Designing a minibinder for the Smad7 MH2 domain

The target is the MH2 domain of rat Smad7 (mothers against decapentaplegic homolog 7), an inhibitor of TGF-beta signalling.

Target sequence: WCVVAYWEEKTRVGRLYCVQEPSLDIFYDLPQGNGFCLGQLNSDNKSQLVQKVRSKIGCGIQLTREVDGVWVYNRSSYPIFIKSATLDNPDSRTLLVHKVFPGFSIKAFDYEKAYSLQRPNDHEFMQQPWTGFTVQISFVKGWGQCYTRQFISSCPCWLEVIFNSR

Starting binder, 91 residues: MKFSKAQKKALKKIAKESMMIAVDNGVTVEKLQAEVDKLVAEAAKERLGMKLSESGAARAYNLVVGGGDDEDDDELDPFFAEVYPKLRANQ

The target's site includes a nonpolar patch around Pro79, Phe101, Pro102 and Phe104, a loop stretch from Val140 to Arg149, and positive charges such as Lys52, Lys56 and Lys99. All structures and binding effects here are computed, not measured. Each mutant is made from, and compared with, the template, meaning the best design so far.

What does N62F+L87M+R88V do?

Prediction: Binding is greatly reduced, and no reliable complex is modelled. In the template, binder Asn62 in helix 3 hydrogen-bonds to target Lys99 and the Cys146 backbone, while Leu87 and Arg88 in helix 4 touch target Phe104. Phenylalanine cannot make those bonds, but any of the substitutions could contribute.

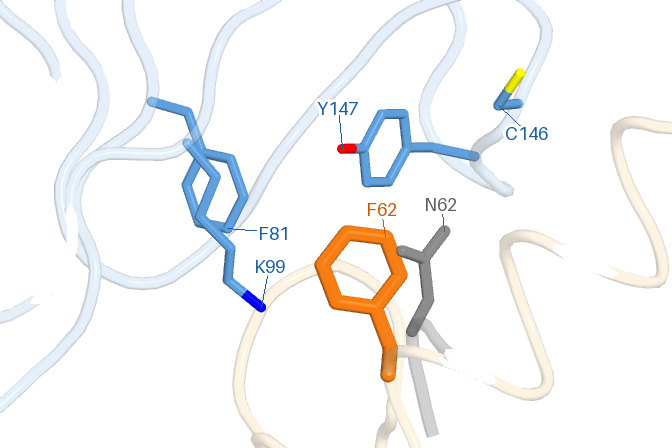
N62F, with the old side chain gray, the new one orange, and target Phe81, Lys99, Cys146 and Tyr147 blue. In every panel, a dashed line is a polar contact in that particular model; only those that persist from model to model count as bonds in the text.

How does Y84F, in helix 4, fare?

Prediction: Modelled affinity rises, and this mutant becomes the template. Binder Tyr84 lies against target Phe101 and Pro102; phenylalanine keeps both and also reaches Phe104. A ring without the polar hydroxyl probably suits this nonpolar patch better.

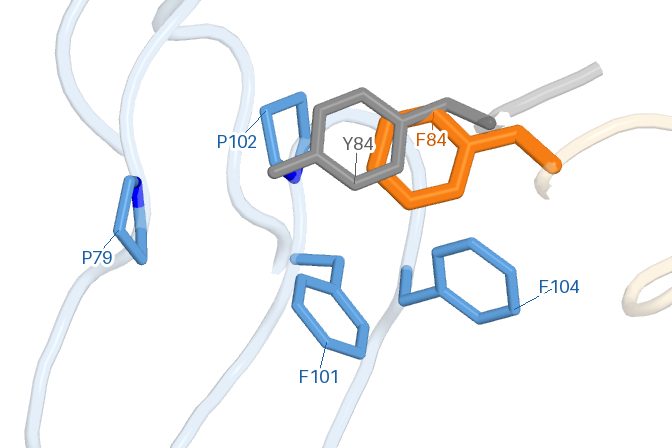
Y84F with target Pro79, Phe101, Pro102 and Phe104.

What happens with N62Y alone?

Prediction: This mutant comes out far behind, with no dependable placement on the target. Binder Asn62 hydrogen-bonds to target Lys99, Tyr147 and the Cys146 backbone. A bulky ring probably cannot fit where the small amide does, which may also apply to N62F.

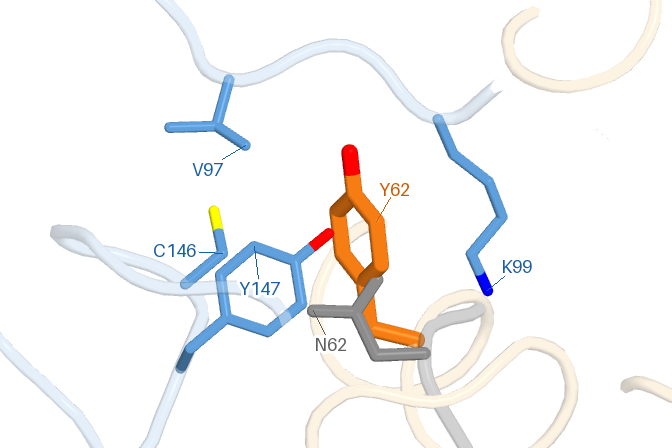
N62Y with target Val97, Lys99, Cys146 and Tyr147.

What about Q33Y, in helix 2?

Prediction: Computed affinity is much lower. Binder Gln33 hydrogen-bonds to target Lys99, whereas the tyrosine mutant has no trustworthy bound structure. The ring may crowd the lysine.

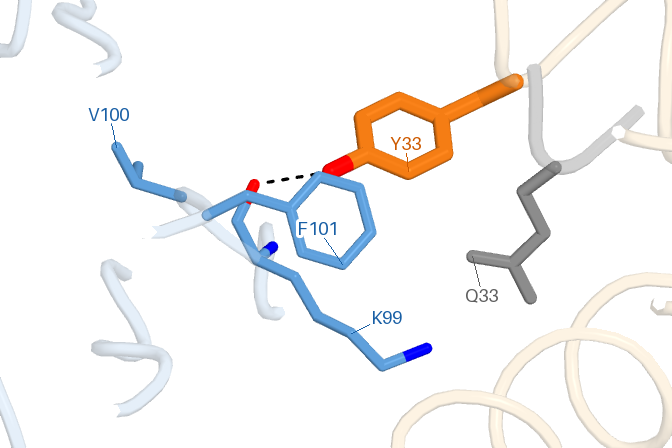
Q33Y with target Lys99, Val100 and Phe101.

How does the loop substitution D69Q do?

Prediction: Expected binding is sharply reduced, and the complex becomes uncertain. Binder Asp69 only touches target Thr148 in this template, which does not explain why a longer, neutral side chain costs so much.

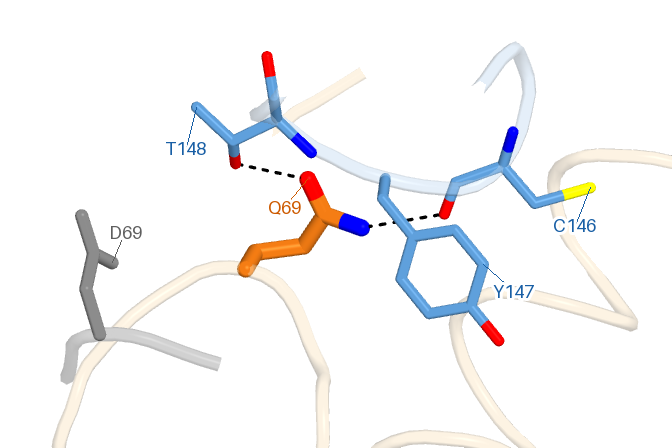
D69Q, the old binder laid onto the new pose, with target Cys146, Tyr147 and Thr148.

What follows from A58R, in helix 3?

Prediction: The mutant comes out far ahead and is the new template. Both alanine and arginine touch target Cys146. Elsewhere, binder Met19 and Val29 gain contact with target Phe101, and binder Val65 with target Phe81, while some links to target residues 140 to 142 are lost. The longer side chain may seat the binder better on the aromatic surface.

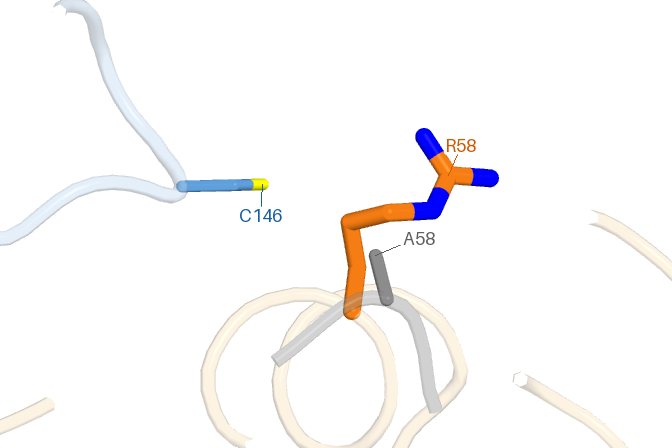
A58R with target Cys146.

What is the effect of L63T, also in helix 3?

Prediction: Modelled affinity falls steeply, leaving no reliable binding arrangement. Binder Leu63 has no consistent target contact, so the interface offers no explanation. Threonine, branched close to the backbone, may weaken the helix.

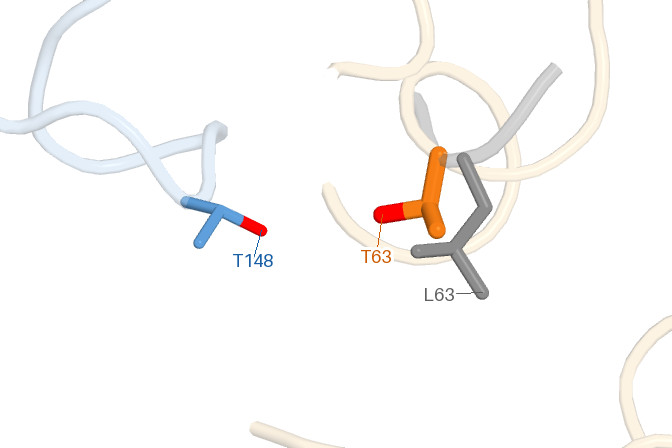
L63T with target Thr148.

How does R59Q, in the same helix, compare?

Prediction: Computed binding is greatly reduced. Glutamine touches target Cys146 as arginine does, but binder Val65 leaves target Pro79 and Phe81, and the salt bridge to target Lys56 passes from binder Asp74 to Asp73. The cost may lie in this wider shift.

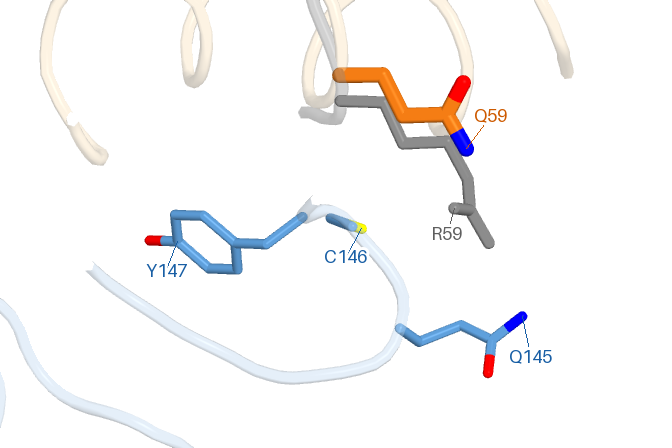
R59Q with target Gln145, Cys146 and Tyr147.

What does Q33D+S55Q+R59K do?

Prediction: Expected affinity is slightly higher, and all three substitutions enter the template. Binder Asp33 forms a salt bridge with target Lys99 in place of glutamine's hydrogen bond. In helix 3, Ser55 only grazes target Cys146, while the longer Gln55 rests against it and hydrogen-bonds to target Gln145. Binder Lys59 keeps arginine's Cys146 contact. The new polar pairings plausibly help, but their effects cannot be separated.

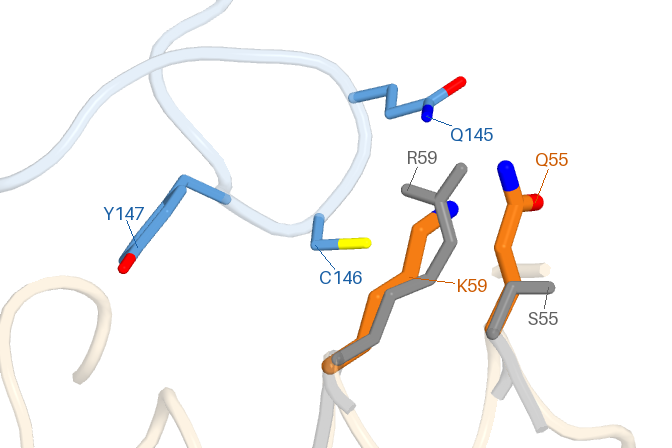
R59K and S55Q with target Gln145, Cys146 and Tyr147.

What if F84Y restores the tyrosine?

Prediction: Modelled affinity is lower. The ring still meets target Phe101 and Pro102 but loses Pro79, and binder Met19 leaves Phe101. This again suggests that the patch prefers a ring without a hydroxyl.

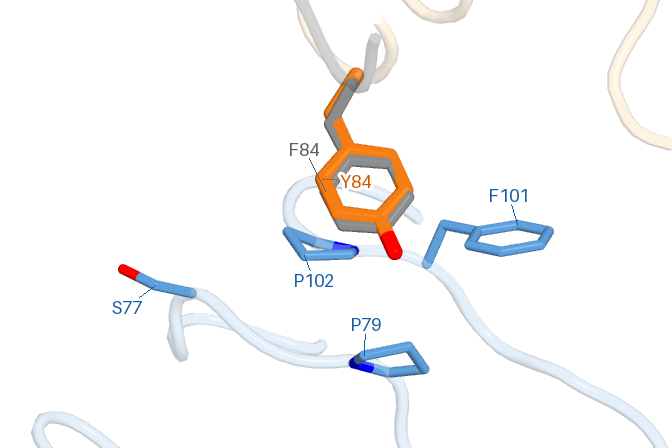
F84Y with target Ser77, Pro79, Phe101 and Pro102.

How does G66Q, in the binder's loop, fare?

Prediction: Computed binding is essentially unchanged, so Gly66 stays. Both residues hydrogen-bond to the backbone of target Gly142, and glutamine also touches Phe81, Val140 and Lys141. Binder Val65 meanwhile loses target Pro79 and Phe81, so gains and losses may cancel.

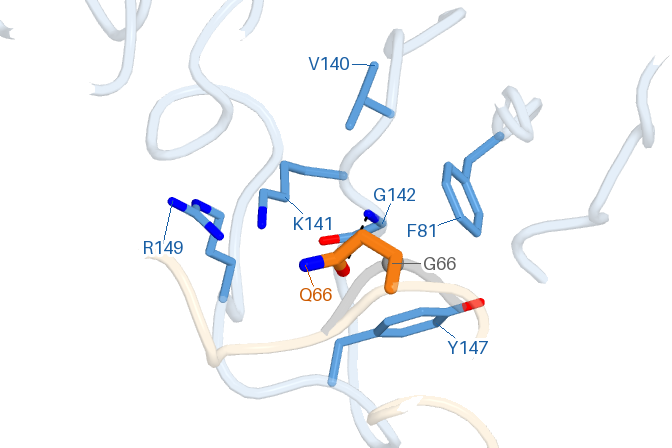
G66Q with target Phe81, Val140, Lys141 and Gly142.

What happens with L87N?

Prediction: Expected affinity falls sharply, and the binder cannot be placed with confidence. Binder Leu87 sits against target Phe101 and Phe104. A polar amide is probably a poor replacement for hydrocarbon beside these rings.

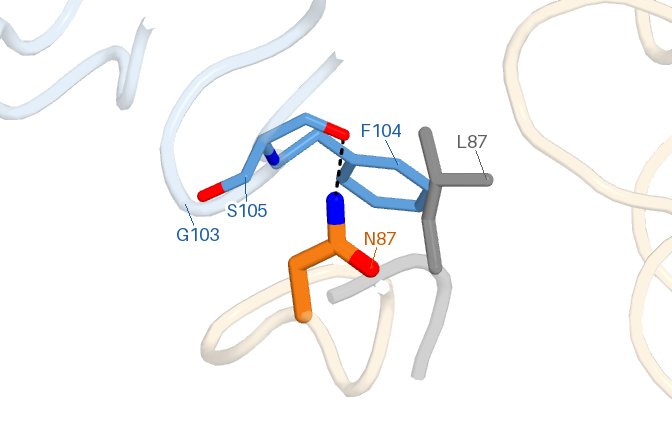
L87N, the old binder laid onto the new pose, with target Gly103, Phe104 and Ser105.

What about Q55L+V65A+F84Y?

Prediction: This combination comes out far behind. Binder Leu55 cannot keep the hydrogen bond to target Gln145. In the loop, Val65 touches target Pro79, Phe81, Lys99 and Phe101, but the smaller alanine reaches only Phe101. Binder Tyr84 again loses Pro79. F84Y is unfavorable alone, and the share of each other substitution is unknown.

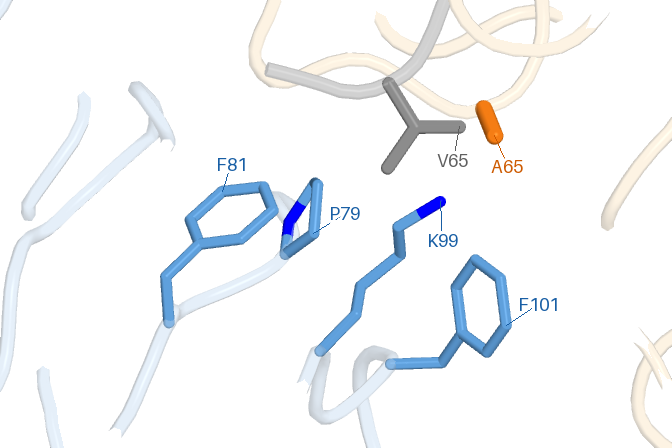
V65A with target Pro79, Phe81, Lys99 and Phe101.

What does the loop substitution G68Y do?

Prediction: Modelled binding is reduced. Binder Gly68 only brushes target Lys141, while tyrosine lies along Cys146, Tyr147 and Thr148 and hydrogen-bonds through its backbone to Thr148. However, binder Met19, Tyr61 and Val65 lose target Phe101, Lys99 and Pro79, respectively. The new loop contacts may come at the expense of the fit elsewhere.

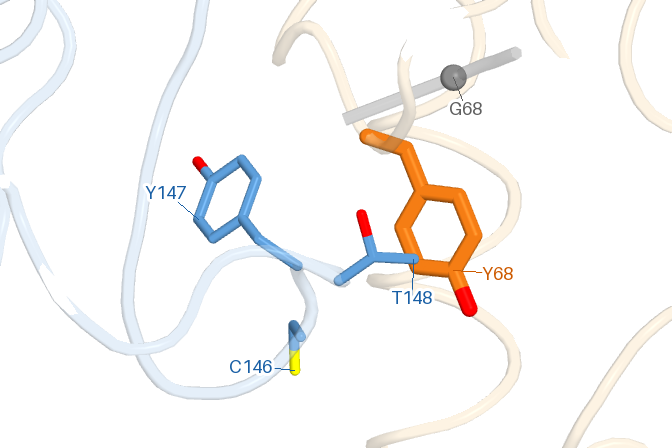
G68Y with target Cys146, Tyr147 and Thr148.

How does K59L compare?

Prediction: Computed affinity is about the same, and Lys59 stays. Leucine retains the contact with target Cys146 and adds Tyr147. Positive charge seems dispensable in this template; arginine, lysine and leucine may all supply nonpolar surface that glutamine offers less of.

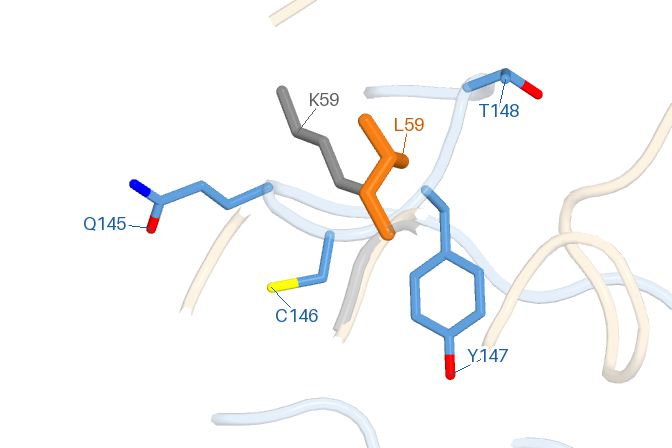
K59L with target Gln145, Cys146, Tyr147 and Thr148.

What follows from K59Q+V65F+F84Y?

Prediction: Expected binding is greatly reduced. Binder Gln59 still touches target Cys146. Binder Phe65, though larger than valine, keeps only target Lys99 and Phe101, and binder Tyr84 loses target Pro79. Gln59 and Tyr84 each fare poorly as single substitutions, so V65F cannot be singled out.

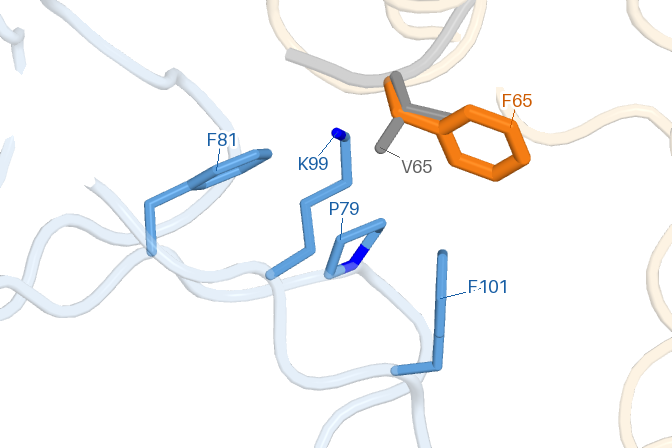
V65F with target Pro79, Phe81, Lys99 and Phe101.

What is the effect of R88N?

Prediction: Modelled binding is roughly unchanged, and the template keeps Arg88. Arginine lies against target Gly103 and Phe104; asparagine keeps Phe104 and hydrogen-bonds to the Pro102 backbone, apparently an even trade.

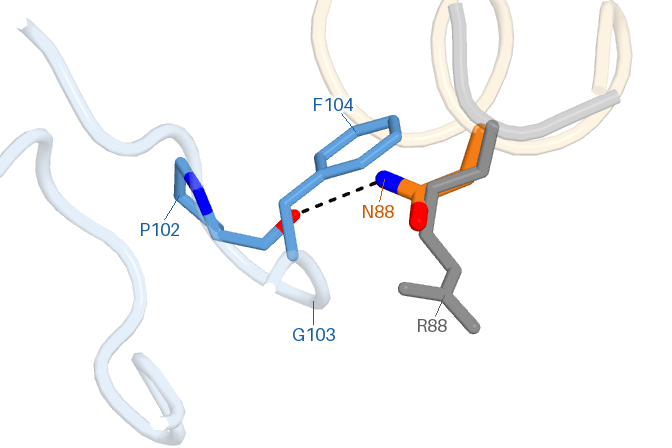
R88N with target Pro102, Gly103 and Phe104.

The best design overall carries Q33D+S55Q+A58R+R59K+Y84F. It comes out far ahead of the start in the prediction, with a confidently modelled interface.

Its sequence: MKFSKAQKKALKKIAKESMMIAVDNGVTVEKLDAEVDKLVAEAAKERLGMKLSEQGARKAYNLVVGGGDDEDDDELDPFFAEVFPKLRANQ

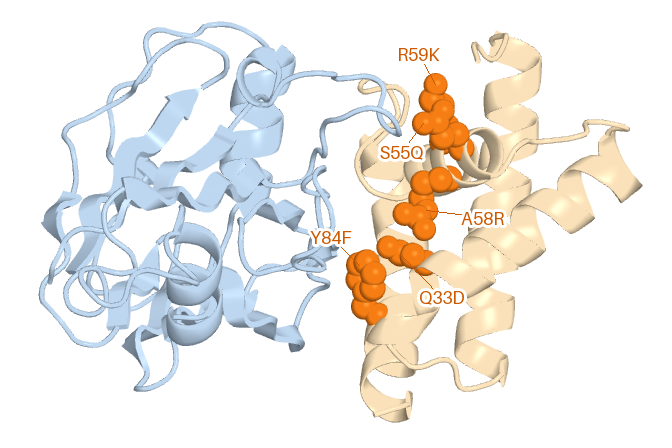
The whole final complex, with the target pale blue, the binder pale orange and side chains that differ from the start as orange spheres.

Against the target's patch around Phe101 and Phe104, the predictions favor nonpolar side chains: binder Phe84 and Leu87, accompanied by Met19, Val29, Leu32 and Val65. At target Lys99 they favor compact polar partners, binder Asn62 and aspartate or glutamine at 33. Beside target Cys146 they favor binder Arg58, with lysine, leucine or arginine at 59, while Gln55 adds a hydrogen bond of uncertain individual value. Binder position 66 tolerates glutamine, and 88 tolerates asparagine.

In the binder, the predictions argue against tyrosine at 33, 62, 68 or 84, asparagine at 87 and glutamine at 59. They also favor keeping Leu63 and Asp69, although contacts do not show why. Added loop contacts bring no predicted gain here, where they come with losses on the target's nonpolar patch.